The target is a SAM-dependent methyltransferase.

Target sequence: MTEVSTRSVRDAAVATRLRRTTALDVPEEFETWSVSDLADWLHDTEDDPQVSDEDFYQARKAVQMLGVEDV

Starting antibody Fv, numbered sequentially along each chain: VH: DVQLVESGGGLVQPGGSRKLSCAASGFTDSDPRMHWVRQAPEMGLEWVAYIRGNGPLKYYGDTVKGRFTISRDNPKNTLFLQMTSLRSEDTAMYYCARNGDGRIPPGGNIEYWGQGTSVTVSS VL: NIMLTQSPSSLAVSAGERVTMSCKSTQSLFSRYRGKNYLAWYQQKPGQSPKLLIYWASNRASGVPDRFTGSGSGTDFTLTINSVQPEDLAVYYCHQYKRPPTFGGGTKLEIK

Backbone model:
């Protein structure tokens, strides 16, 4: 049976913190996305010249915590 | 009148080092994304390196990783490529390149190219 | 890395003819978030730097004549020149800009 995991709670907290601490448009249910989709989002975010370096670094940290490697 | 001008090329021996420069002028925006792209004689284009913003975020192509370092001096509006442990296969025209303004298409990918500076690695 | 394979490697046509060239990628270039494909086409005339023609697979860059059309999605992309002009003599490169960026090997277009 499915249980609420420590990982699921942590992932939700990662997304909440990113929304709270940056000006980024963080997608709904971001923390449930596949690693491939998260990597694509991070690239789109990097490619946006309106995104500050600080916000981008926070986005990269968040995506890494959600399981994307080599970013 | 936007312009990218590369310099610092020339003849160098295998194992040597060389630092390329690219002066950017005429840009009215502060788009943070710049690249080096190279083209060996009679060959296709090869992406070499990328830098975003004030410099910590950098990426390199597999063929140059560990030997080349991209950097920039934002006050001088200048991009650099430090090359070390040069090999004959590094012989190429080296282009400085910049992304367009992301607010207006075709922003989001490389739009501006310099004329190139030639590097020849030969004994 | 995402590899791009272009075909044909070269072709020669008469002015006024229609030309089609292919670019295939080893992985999908589609971004679910943007709803776009991270694929561009560049033109490099002899002795010149590359020039952007098409971005997001199908959008013409500013100043590019409407005879140039980009199409395709996912892993299969096409550049079409509907009525080739003498000044279209160039090598055409596809470029993917997901990550890390790569270029195709190029298609050389000659005009008879």
């Amino acid at each position: 049976m499915t249980e609420v995991s420590t990982r699921s709670v942590r992932d939700a907290a990662v997304a909440t913190r990113l929304r709270r601490t940056t000006a980024l448009d963080v997608p709904e249910e971001f923390e449930t996305w596949s690693v491939s989709d998260l990597a694509d989002w991070l690239h789109d975010t990097e490619d946006d010249p309106q995104v500050s370096d600080e916000d981008f670094y926070q986005a990269r940290k968040a995506v890494q915590m959600l399981g994307v490697e080599d970013v | 009148d936007v312009q990218l001008v590369e310099s610092g090329g020339g003849l160098v021996q295998p194992g040597g080092s060389r630092k390329l420069s690219c002066a950017a002028s005429g840009f009215t925006d502060s788009d943070p994304r710049m690249h080096w792209v190279r083209q060996a004689p009679e060959m296709g284009l090869e992406w070499v390196a990328y830098i975003r913003g004030n410099g910590p975020l950098k990426y390199y192509g597999d063929t140059v990783k560990g030997r080349f370092t991209i950097s920039r001096d934002n006050p001088k509006n200048t991009l650099f490529l430090q090359m070390t442990s040069l090999r004959s296969e590094d012989t190429a025209m080296y282009y400085c390149a910049r992304n367009g303004d992301g607010r207006i298409p075709p922003g989001g990918n490389i739009e501006y190219w310099g004329q190139g500076t030639s590097v020849t690695v030969s004994s | 890395n995402i590899m791009l394979t272009q075909s044909p490697s070269s072709l020669a046509v008469s002015a006024g003819e229609r030309v089609t060239m292919s670019c295939k990628s080893t992985q999908s270039l589609f971004s679910r978030y943007r709803g776009k494909n991270y694929l561009a086409w560049y033109q490099q005339k002899p002795g010149q730097s590359p020039k952007l023609l098409i971005y997001w697979a199908s959008n013409r860059a500013s100043g590019v004549p409407d005879r140039f059309t980009g199409s395709g999605s996912g892993t299969d992309f096409t550049l079409t020149i509907n009525s080739v002009q003498p000044e279209d003599l160039a090598v055409y490169y596809c470029h993917q800009y997901k990550r890390p960026p790569t270029f195709g090997g190029g298609t050389k277009l000659e005009i008879k």

All structures here are modeled, and every effect on binding is a computed estimate that no experiment has tested.

## Step 1: Light-chain 33 and 38

Should light-chain Y33→F and Y38→R go into the affinity-maturation round? Yes; together they are predicted to boost binding, and both join the running best.

In CDR-L1, F33 keeps the tyrosine's contacts with target W41 and D44 and trades P27 for W33, D37 and D40. R38 gives up a hydrogen bond to target D44 but forms a salt bridge with D47. A ring against tryptophans and a positive charge beside acids both make chemical sense, though either could explain the gain.

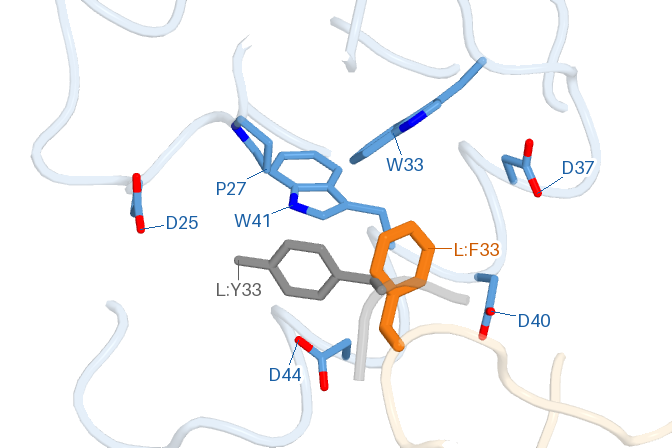
Light-chain Y33→F near target W33, D37, D40, W41 and D44, with the old side chain gray, the new one orange and the target blue. The close-ups each come from a single predicted structure, whose polar contacts are dashed; only those that persist from model to model count as bonds in the text.

## Step 2: Heavy-chain 33 and light-chain 38

With heavy-chain R33→K and light-chain R38→Q, does binding drop? No, it is predicted to hold steady, and neither swap is kept.

K33, in CDR-H1, preserves the salt bridge to target D47 and adds one to E46. Light-chain Q38 loses the arginine's hold on target H43 and D47, while light-chain K98 pairs with target D40. These changes may cancel out.

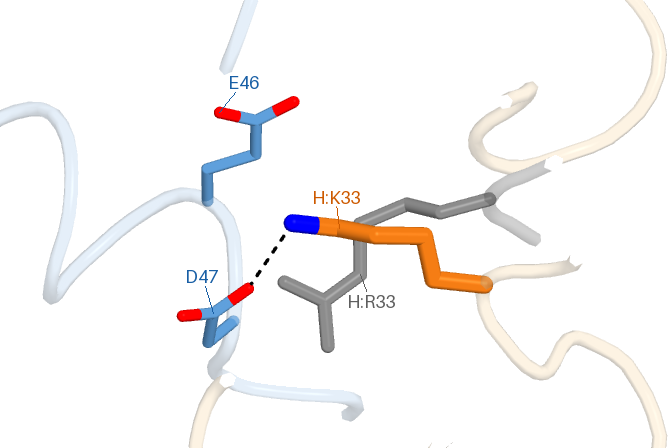
Heavy-chain R33→K beside target E46 and D47.

## Step 3: Heavy-chain 53 and 57

Is the effect of heavy-chain G53→L plus L57→I on affinity positive, negative, or null? Positive, by prediction, and both swaps carry forward.

Both sit in CDR-H2. The glycine only grazes target D53, whereas L53 packs against it. I57 keeps target F56 and exchanges Y57 for D53. A snugger fit around that aspartate plausibly helps, though the credit belongs to the pair.

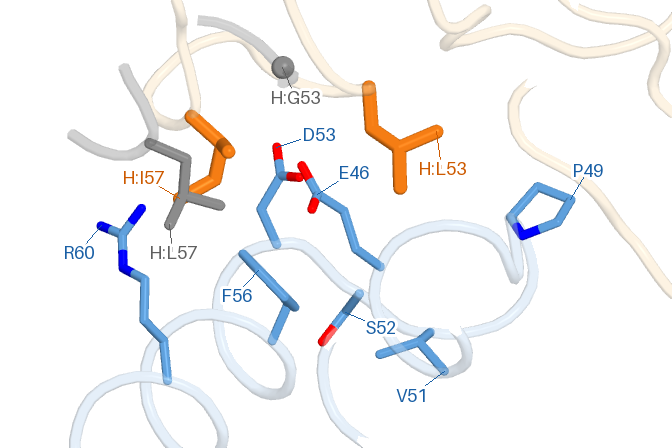
Heavy-chain G53→L and L57→I near target D53 and F56.

## Step 4: Heavy-chain 108

Is the heavy-chain G108→S variant a stronger binder than the running best, or a weaker one? Neither; it is expected to bind equivalently, so glycine stays.

This CDR-H3 position just brushes target D47 with either residue, and the added hydroxyl finds no partner on the target.

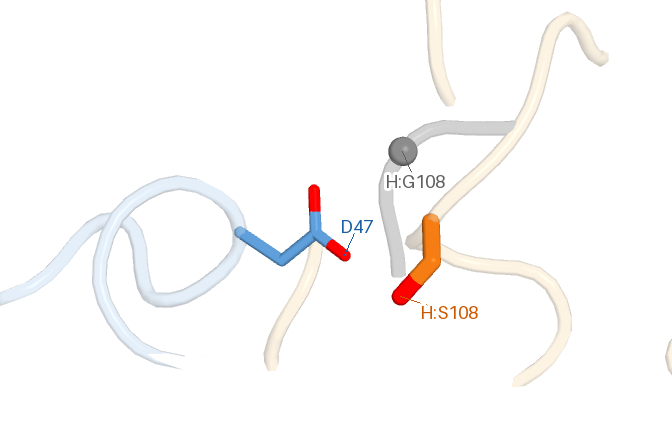
Heavy-chain G108→S beside target D47.

## Step 5: Heavy-chain 57 and 106

Should heavy-chain I57→E and P106→D go into the next round? No; they are predicted to undermine binding severely.

E57 gains a salt bridge with target R60 but leaves D53. Nearby, heavy-chain R52 loses its hydrogen bonds to the backbone of target E46 and D48. Position 106, in CDR-H3, makes no lasting contact either way. Two more acids facing an acidic target may be costly, as may a disturbed loop.

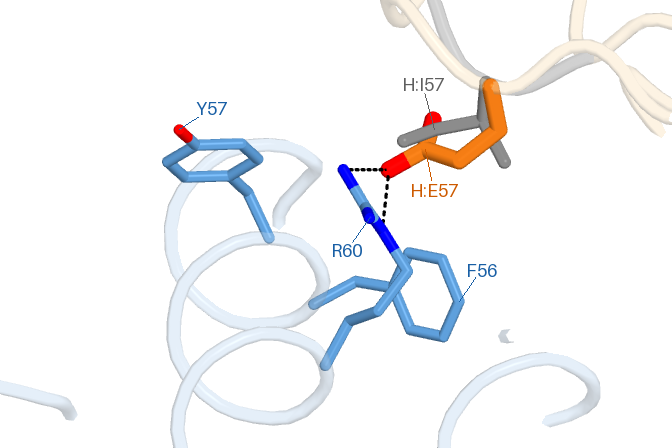
Heavy-chain I57→E near target F56, Y57 and R60, with the old binder laid onto the new pose.

## Step 6: Heavy-chain 57 and light-chain 31

Does binding drop with heavy-chain I57→P and light-chain S31→Q? Yes, the predicted drop is steep, and both are set aside.

Heavy-chain P57 still touches target F56, but it and neighboring P56 lose target D53. Light-chain Q31 retains serine's hydrogen bond to target D44 and adds one to the D40 backbone. Back-to-back prolines may distort CDR-H2, although the glutamine cannot be cleared of blame.

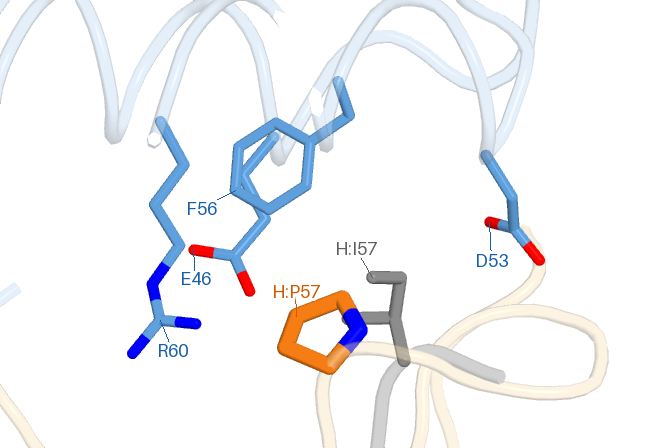
Heavy-chain I57→P near target D53 and F56.

## Step 7: Heavy-chain 53 and light-chain 38

Is the effect of heavy-chain L53→W plus light-chain R38→Y positive, negative, or null? Strongly negative for predicted affinity, so the running best stands.

Heavy-chain W53 reaches beyond target D53 to P49 and V51. Light-chain Y38 replaces salt bridges to target D44 and D47 with a hydrogen bond to D44. Lost charge alone is a doubtful explanation, since the variant with glutamine here held steady. Tryptophan's bulk may contribute.

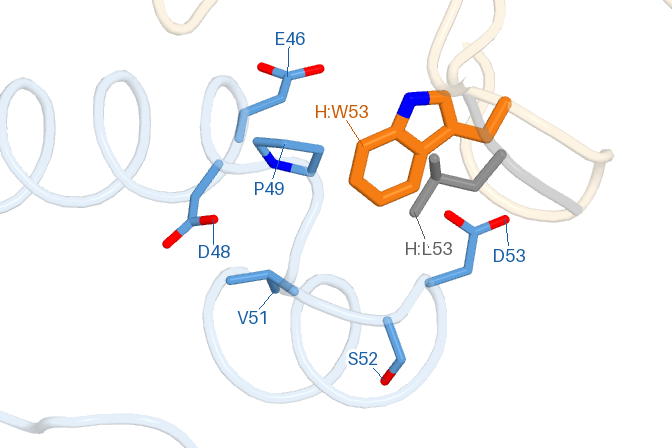
Heavy-chain L53→W near target P49, V51 and D53.

## Step 8: Heavy-chain 53 and 59

Do heavy-chain L53→Y and Y59→D make a stronger binder or a weaker one? Neither; modeled binding is about the same, and the pair is not kept.

Y53 packs against target P49 instead of D53. D59 gives up the tyrosine's contacts with target E46 and V71 and its hydrogen bond to R60. The contacts don't explain why this costs so little.

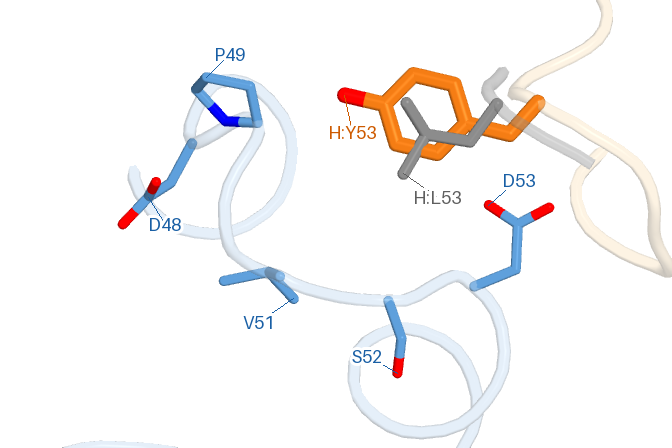
Heavy-chain L53→Y near target P49 and D53.

## Step 9: Light-chain 33

Should light-chain F33→E go into the maturation round? No; it is predicted to weaken binding.

The phenylalanine lies against target W33, D37, D40 and W41. Glutamate loses that packing and puts a negative charge near target D44, so both lost surface and repulsion probably count against it.

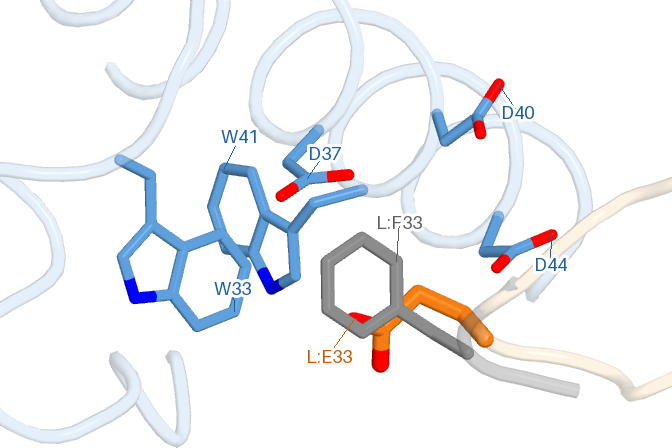
Light-chain F33→E near target W33, D37, D40, W41 and D44.

## Step 10: Heavy-chain 56

Does binding drop in the heavy-chain P56→L variant? No, predicted binding climbs, and L56 enters the running best.

Proline touches only target D53. Leucine also packs against E54 and Y57, and its backbone hydrogen-bonds to D53. Heavy-chain N54 gains a hydrogen bond to target E54 as well. Leucine offers longer reach and a backbone NH, which proline lacks, and both likely help seat the loop.

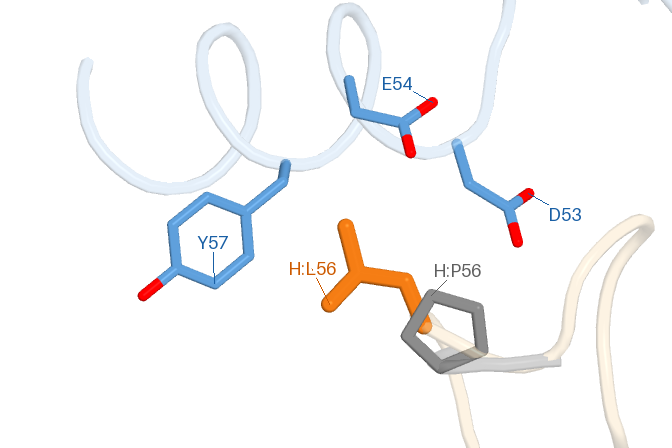
Heavy-chain P56→L near target D53, E54 and Y57.

## Step 11: Heavy-chain 105

Is the effect of heavy-chain P105→V on affinity positive, negative, or null? Null, according to the model, so proline remains.

Neither residue at this CDR-H3 position makes consistent contact with the target, which probably leaves the swap little to influence.

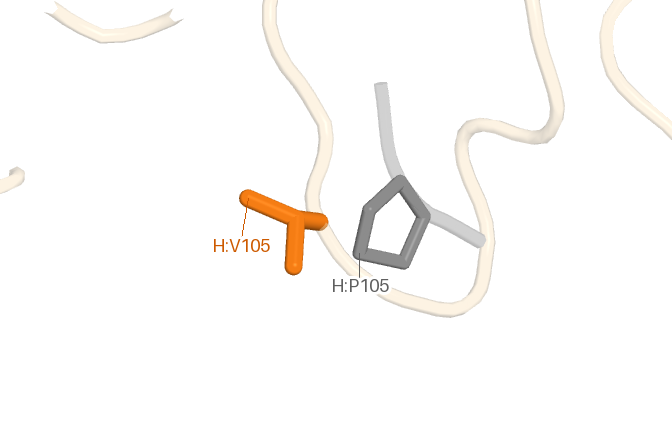
Heavy-chain P105→V, with no target residue close enough to be drawn.

## Step 12: Heavy-chain 54 and 105

Is the variant with heavy-chain N54→E and P105→V stronger or weaker than the running best? Neither; its predicted binding is equivalent, and neither swap is adopted.

Heavy-chain E54 adds a hydrogen bond to the backbone of target D53, but brings like charges together and loses asparagine's bond to target E54. Heavy-chain L56 also slips off target E54 and Y57. V105 again stays clear of the target. The gains and losses may balance.

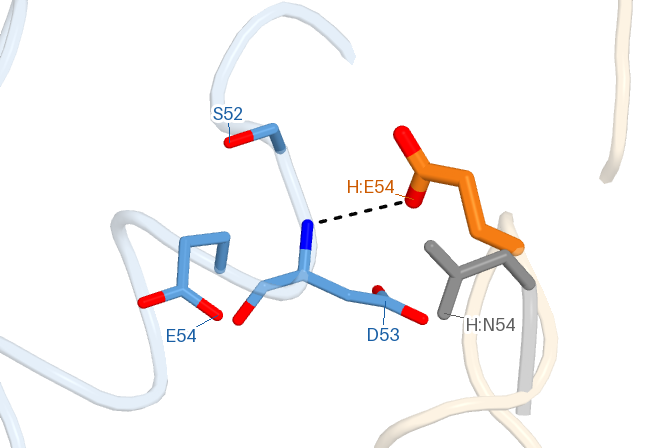
Heavy-chain N54→E near target S52, D53 and E54.

## Step 13: Light-chain 33

Should light-chain F33→W go into the maturation round? It is optional; predicted binding is unaffected, and F33 stays.

The larger ring still covers target W33, D40, W41 and D44, missing only D37. This patch appears to accept either ring without rewarding extra size.

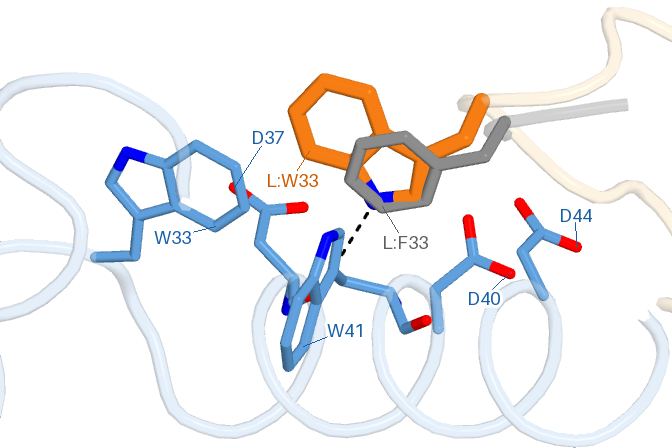
Light-chain F33→W near target W33, D37, D40, W41 and D44.

## Step 14: Heavy-chain 55

Does heavy-chain G55→R make binding drop? Yes, it drops in the prediction, so glycine is retained.

The glycine's backbone hydrogen-bonds to target D53. Arginine loses that bond and hardly reaches the aspartate, despite their opposite charges. CDR-H2 may need a backbone shape here that glycine adopts more easily.

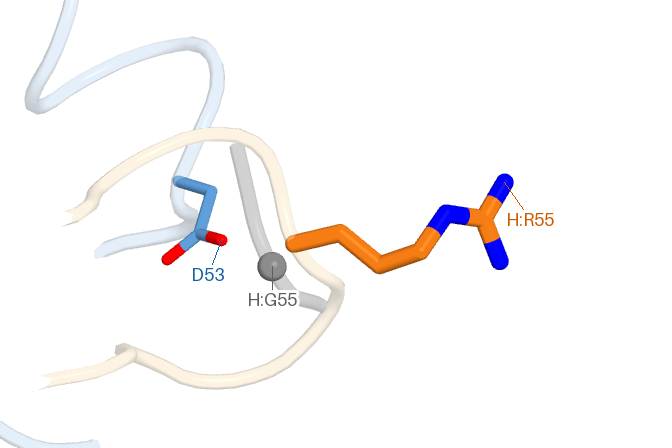
Heavy-chain G55→R beside target D53.

## Step 15: Heavy-chain 50 and 57

Is the effect of heavy-chain Y50→A plus I57→V positive, negative, or null? Negative for predicted binding, and both are left out.

Y50, in CDR-H2, packs against and hydrogen-bonds to target E46, while alanine does neither. V57 keeps target D53 and F56 but loses Y57. Heavy-chain R33 picks up a salt bridge with target E46, apparently too little to offset the losses. Either shortened side chain could be responsible.

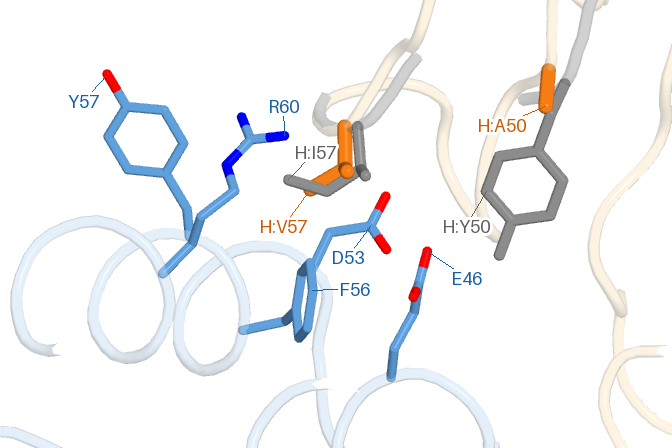
Heavy-chain Y50→A and I57→V near target E46, D53, F56 and Y57.

## What this target wants

The best design overall carries light-chain Y33→F and Y38→R with heavy-chain G53→L, P56→L and L57→I. It is predicted to bind far better than the start, with moderate confidence in the modeled interface.

Final sequence: VH: DVQLVESGGGLVQPGGSRKLSCAASGFTDSDPRMHWVRQAPEMGLEWVAYIRLNGLIKYYGDTVKGRFTISRDNPKNTLFLQMTSLRSEDTAMYYCARNGDGRIPPGGNIEYWGQGTSVTVSS VL: NIMLTQSPSSLAVSAGERVTMSCKSTQSLFSRFRGKNRLAWYQQKPGQSPKLLIYWASNRASGVPDRFTGSGSGTDFTLTINSVQPEDLAVYYCHQYKRPPTFGGGTKLEIK

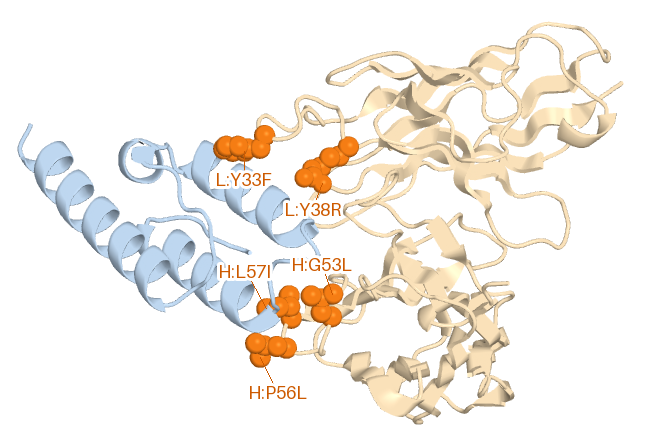
The final complex, with the target pale blue, the binder pale orange and side chains that differ from the start as orange spheres.

The predictions favor a binder that meets this acidic, largely helical surface with positive charge and close packing. On the light chain, that means phenylalanine or tryptophan at 33 against target W33 and W41. Light-chain R32, R34, R38 and R99 pair with target D37, D44, D47 and E46, respectively, though none was tested alone.

On the heavy chain, R33 holds target D47, Y50 meets E46, and R52 binds D53 and the backbone preceding it. The favored CDR-H2 has aliphatic side chains at 53, 56 and 57 around target D53 through Y57, with glycine at 55. Leucine at 56 is the only gain traced to a single swap, and the swaps at heavy-chain 105 and 108 offer nothing.

The predictions argue against glutamate at light-chain 33 and arginine at heavy-chain 55. They also disfavor, though only in paired swaps, glutamate, proline or valine at heavy-chain 57, tryptophan at 53 and alanine at 50. A new salt bridge alone does not guarantee better predicted binding.